# Mutational analysis of a minibinder against a bacterial toxin

The target is a bacterial toxin, or possibly one domain of it: MLFVESHHFTKTLLDHLTDEEYRGLQERLISTPTAGDVMPGCGGLRKIRHGDPRRGKGRRGGIRIIYLYLPEPHWLFLLDLYGKDEQDDLTPQEKRILARLAGQIKDEVRTRLIKRTR

The starting design is a three-helix minibinder of 63 residues: EEYTAEEYYEFAREFLERFKKSGNRRDADLVLIILFYVEYLSDDSELLARAEELEEEVFEALE

The site spans a target helix bearing E94, I97, L98, R100, L101, Q104 and I105, strands bearing I66, F77, L79 and D80, and a stretch around H7 and H8. The binder's second helix lies across it, flanked by the other two. All structures are computed models, and all binding outcomes are predictions drawn from them, not measurements. Mutations always refer to the binder.

## F11→L, F15→H, L30→D and I33→F

Applied to the starting design, these mutations are predicted to disfavor binding strongly. The candidate cannot be placed reliably, so explanations are inferences. Binder L30 originally rests against target E94 and L98, where aspartate would meet both a like charge and a nonpolar surface.

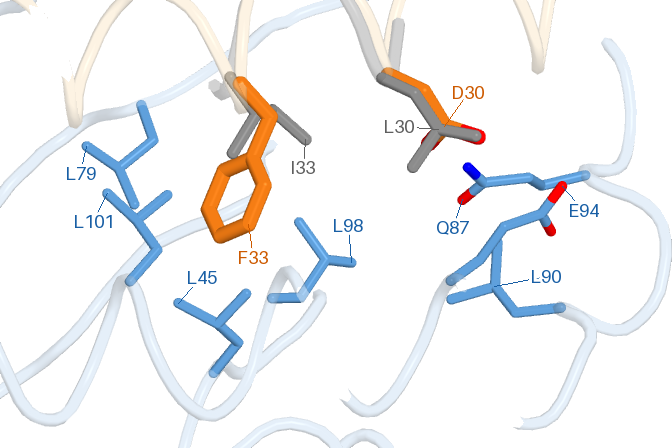
I33→F and L30→D are overlaid on the earlier pose near target L79, E94 and L98, with old side chains gray, new ones orange and target residues blue. In every panel, a dashed line is a polar contact in that particular model; some don't hold up in repeat predictions, and the text doesn't count them.

## Y8→I, Y37→Q and E39→H

Predicted binding under these mutations is greatly impaired, and no dependable pose emerges. Both tyrosines originally cover target L101 and hydrogen-bond to Q104, so losing the two rings plausibly strips that helix of nonpolar contact.

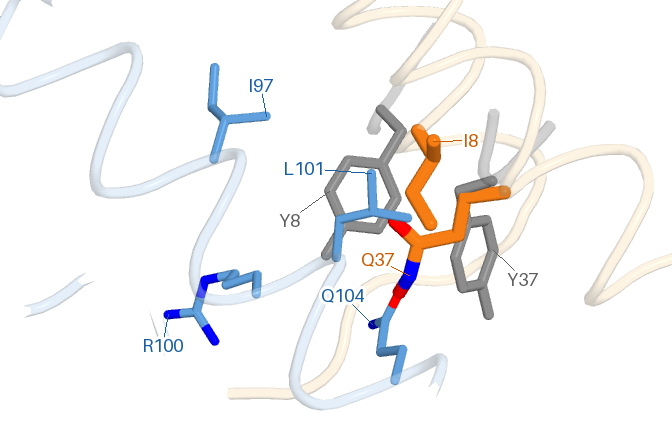
Y37→Q and Y8→I are shown with target I97, R100, L101 and Q104.

## E2→W, E55→K and F59→M

With these changes, affinity for the target will probably decrease. Tryptophan removes a like-charge approach to target D107 and reaches R100. However, lysine gives up hydrogen bonds to target H7 and H8, and methionine loses T12, which may outweigh that relief.

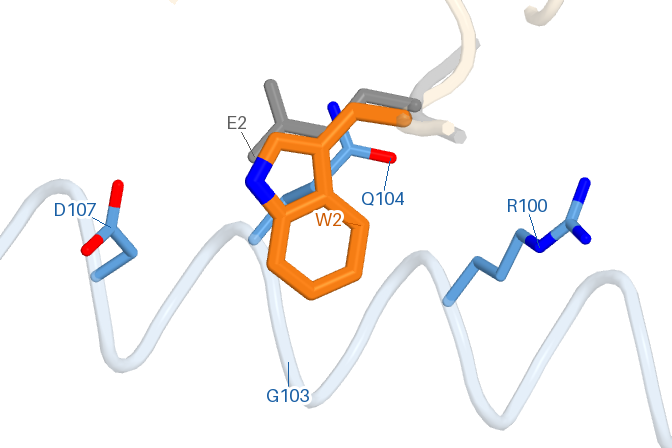
E2→W is shown with target R100, G103, Q104 and D107.

## F15→M, R18→M, D29→Y and L41→P

This combination greatly weakens the modeled interaction, leaving the pose unresolved. Methionine cannot reproduce the salt bridge from binder R18 to target E94, and proline may distort the second helix where L41 met target I105 and E108.

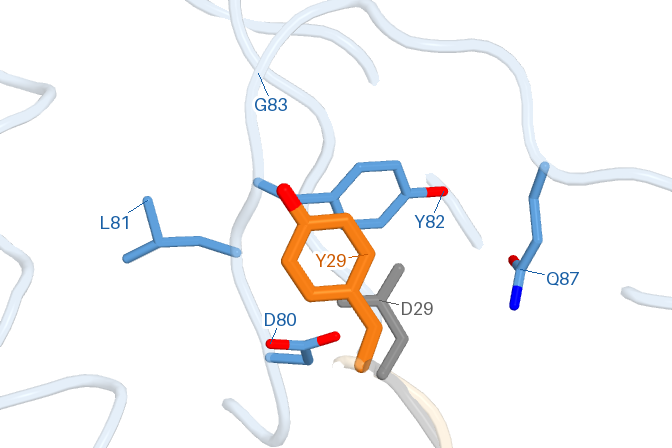
D29→Y is overlaid on the earlier pose near target D80, Y82 and Q87.

## Y3→W, F15→M, L32→A and F59→Y

With this set, binding drops, according to the model. Tryptophan and alanine preserve their predecessors' contacts, while tyrosine trades target T12 for a hydrogen bond to H8. Methionine no longer holds target E94 and I97, a plausible source of the decline.

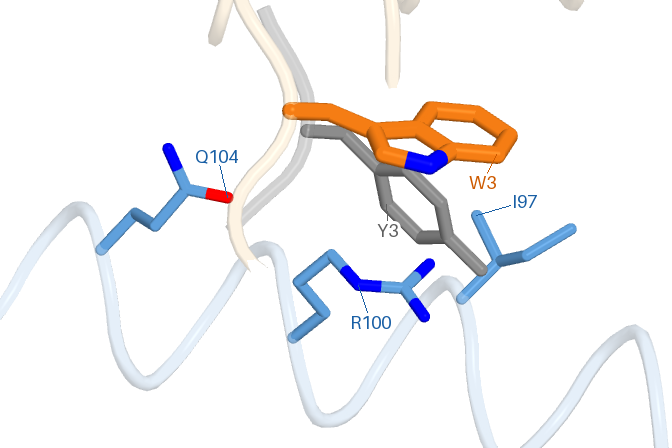
Y3→W is shown with target I97, R100 and Q104.

## Y3→R, F11→Y and F15→L

These mutations strongly disfavor predicted binding. Arginine brings a positive charge beside target R100 and loses the backbone hydrogen bond to Q104. Binder Y11 retains target I97, but L15 disengages, suggesting that position 15 needs a ring's reach.

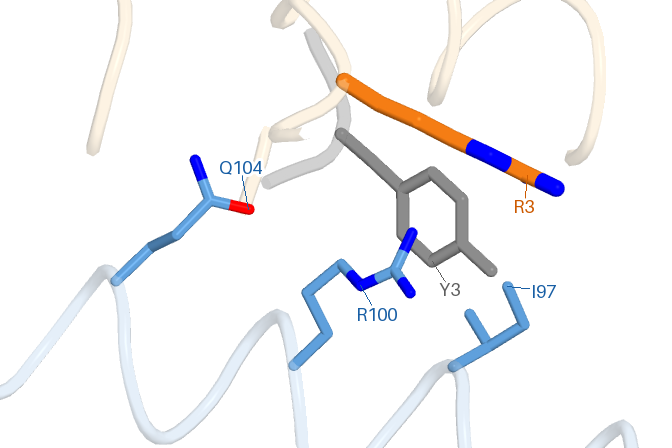
Y3→R is shown with target I97, R100 and Q104.

## Y3→F, D29→S, L32→T and L41→A

Modeled binding under these mutations is improved. Serine replaces an acid beside target D80 with hydrogen bonds to D80 and Q87. Threonine also touches D80, and binder R25 gains a salt bridge to it. Phenylalanine keeps target R100 and Q104, while alanine relinquishes I105 and E108.

Relief of charge repulsion is a reasonable explanation, although no mutation is isolated. All four are carried forward in the best design so far.

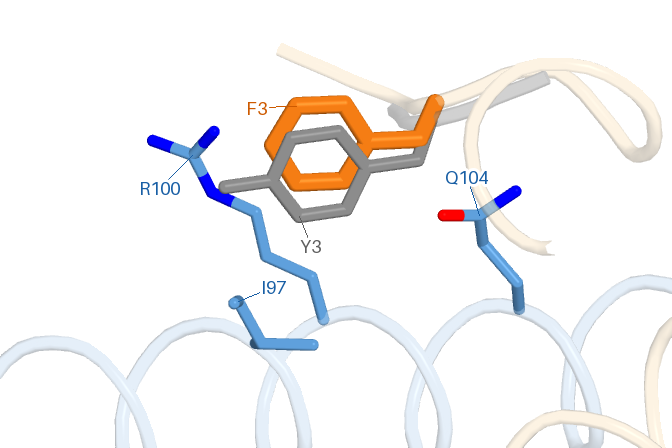
Y3→F is shown with target I97, R100 and Q104.

## F3→V, R18→G and Y40→H

Relative to this new design, affinity is expected to decrease. Valine preserves the contacts at position 3, but glycine removes the salt bridge to target E94 and may loosen the first helix. Histidine loses the tyrosine's hold on target F77, E108 and R112.

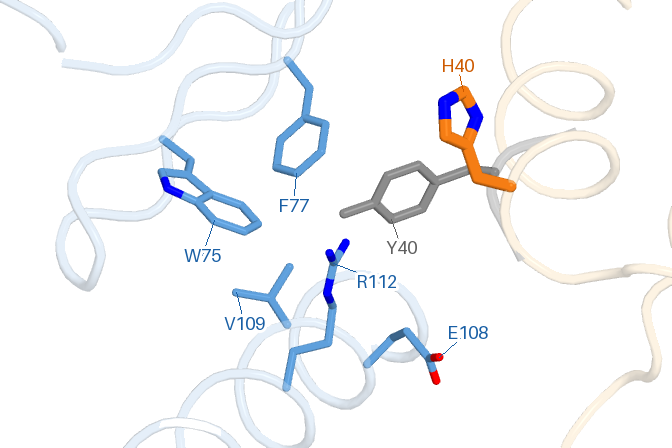
Y40→H is shown with target F77, E108, V109 and R112.

## F3→E, L30→I, E55→N and F59→Q

This candidate weakens the predicted interaction, even though glutamate forms a salt bridge with target R100. Isoleucine loses target L98, asparagine loses a hydrogen bond to the H8 backbone, and glutamine exchanges packing on H8 for a hydrogen bond. The new polar contacts apparently do not compensate.

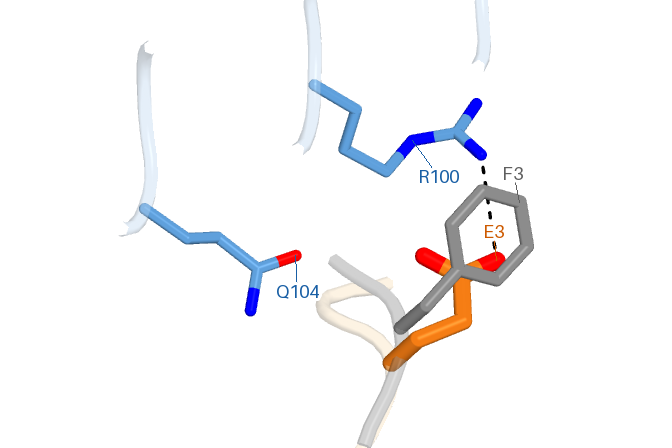
F3→E is shown with target R100 and Q104.

## E1→P, F11→Y, Y37→F and Y40→L

With these mutations, computed binding drops. Proline gains a backbone hydrogen bond to target R100, and Y11 keeps I97. Phenylalanine retains its packing but lacks the hydroxyl that bonded to target Q104, while leucine trades F77 for I105. Either loss could matter.

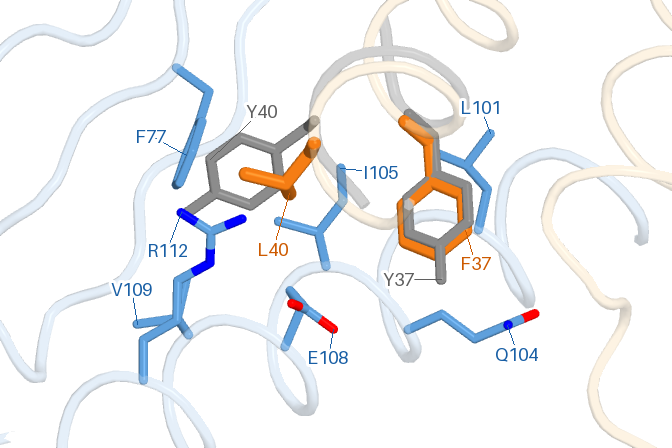
Y40→L and Y37→F are shown with target F77, L101, Q104 and I105.

## Y8→F, F15→Y and E39→R

Applied to the best design so far, this set is roughly binding-neutral in the model and is not retained. Phenylalanine exchanges hydrogen bonds to target L101 and Q104 for broader packing that includes I97 and R100. Tyrosine preserves contact with target E94 and I97, consistent with a preference for a large ring. Arginine touches target H7 without the former hydrogen bond.

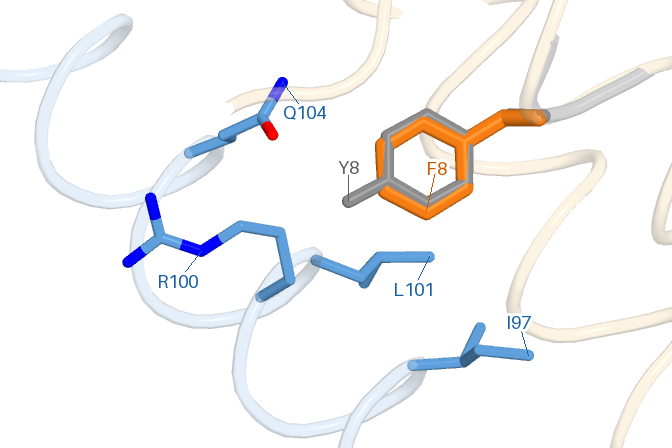
Y8→F is shown with target I97, R100, L101 and Q104.

## Y8→F, Y40→F and L62→R

Predicted binding under this combination is improved. Binder F8 again spreads along the target helix, and F40 adds target V109 to the tyrosine's contacts. Where leucine only grazed target H8, arginine packs against it and forms a salt bridge with D80, while binder R25 loses its own bridge there.

Since Y8→F also appears in a neutral candidate, the gain may arise at positions 40 and 62, though this is not established. All three mutations enter the best design so far.

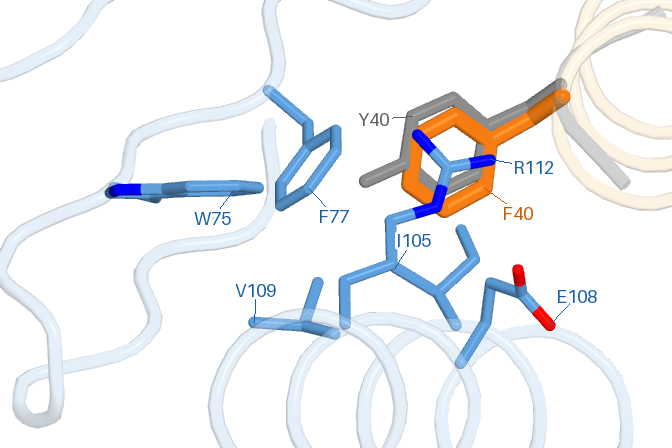
Y40→F is shown with target F77, E108, V109 and R112.

## F11→Y, R18→A and I33→F

After these changes, affinity will probably fall sharply. Binder Y11 keeps target I97, but alanine abandons the E94 salt bridge. Isoleucine sits among target I66, L79, D80, L98 and L101, whereas phenylalanine reaches L45 and loses L101, perhaps because the pocket accommodates its bulk poorly.

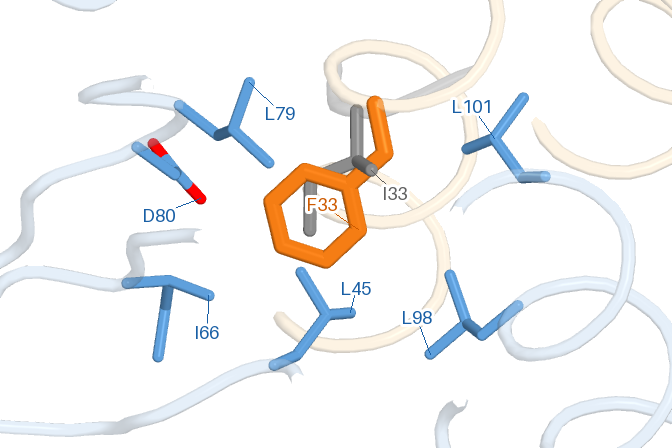
I33→F is shown with target L45, I66, L79, L98 and L101.

## F3→S, F15→L and I33→K

These mutations greatly weaken the modeled interaction. Serine loses target R100 and Q104, and leucine again fails to hold E94 and I97. Lysine pairs with target D80 but loses L79 and L101, and placing its charge in a largely nonpolar pocket is probably costly.

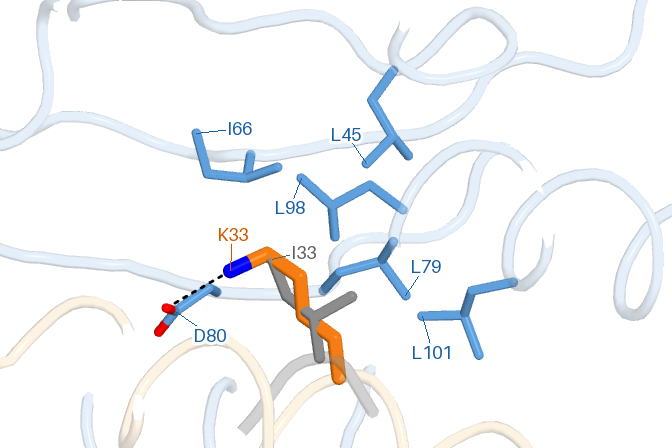
I33→K is shown with target I66, L79, D80, L98 and L101.

## F8→E, R26→M and Y37→Q

With this set, binding drops in the model. Glutamate replaces broad ring packing with a hydrogen bond to target Q104, while glutamine loses I105 and the tyrosine's bond to Q104. Methionine keeps target L90 but forfeits the E94 salt bridge and the bond to the D89 backbone. Both packing and charge pairing appear to suffer.

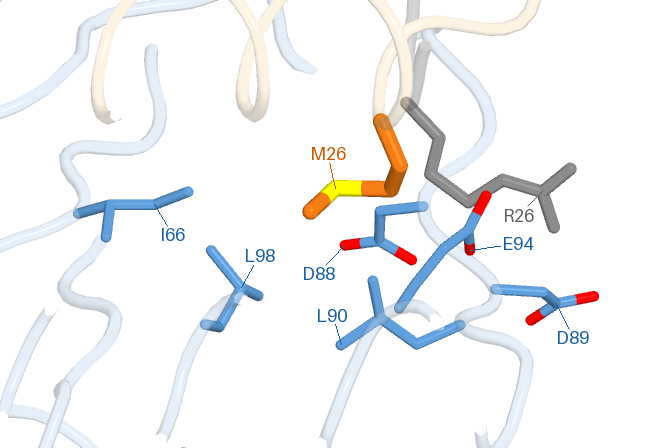
R26→M is shown with target D88, D89, L90 and E94.

## E1→R, E2→Q, R26→K and S29→R

These mutations leave predicted binding about the same and are not retained. Binder R1 keeps its backbone bond to target R100, glutamine turns repulsion from D107 into a hydrogen bond, and lysine preserves the E94 salt bridge. R29 trades its predecessor's bond to target D80 for bridges to E86 and D88. The contacts do not explain why this yields no gain.

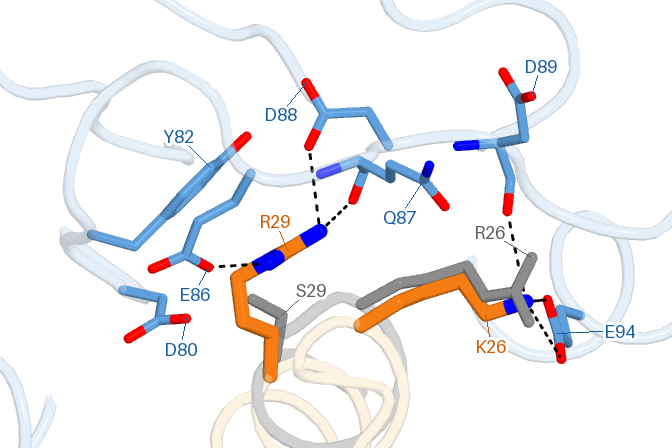
R26→K and S29→R are shown with target D80, E86, D88, D89 and E94.

## The resulting design and what the target favors

The best design overall carries Y3→F, Y8→F, D29→S, L32→T, Y40→F, L41→A and L62→R: EEFTAEEFYEFAREFLERFKKSGNRRDASLVTIILFYVEFASDDSELLARAEELEEEVFEARE

It has a confidently modeled interface and is predicted to bind far better than the starting design.

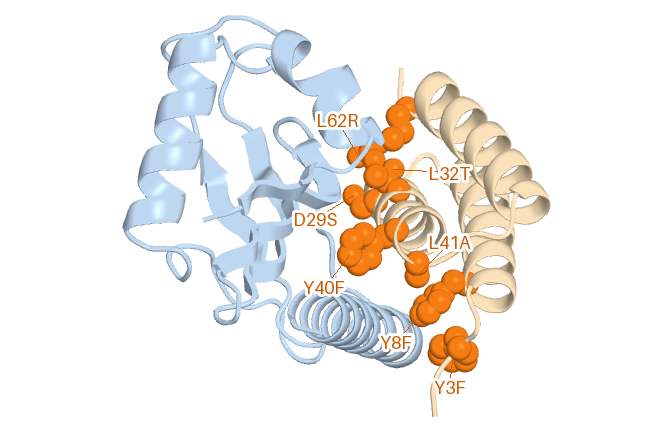
The final complex is shown with the target pale blue, the binder pale orange and the side chains that differ from the start as orange spheres.

Because mutations are tested in groups, preferences at individual positions remain inferences. The predictions favor a nonpolar center, with binder L30 against target L98, I33 in the pocket by I66 and L79, and the unvaried F36 against F77 and I105. They favor aromatic rings at binder positions 3, 8, 11, 15 and 37 along the target helix from E94 to I105, with tyrosine at 37 bonding to Q104, and phenylalanine at 40 beside F77 and V109.

Around this center, the predictions favor positive binder residues at 18 and 26 for target E94 and at 62 for D80, with small polar residues at 29 and 32. Binder E55 and F59 are best kept near target H7 and K11. The models argue against an acid facing target D80, a positive charge facing R100, bulk or charge at binder position 33, and loss of the large rings at 15 and 40.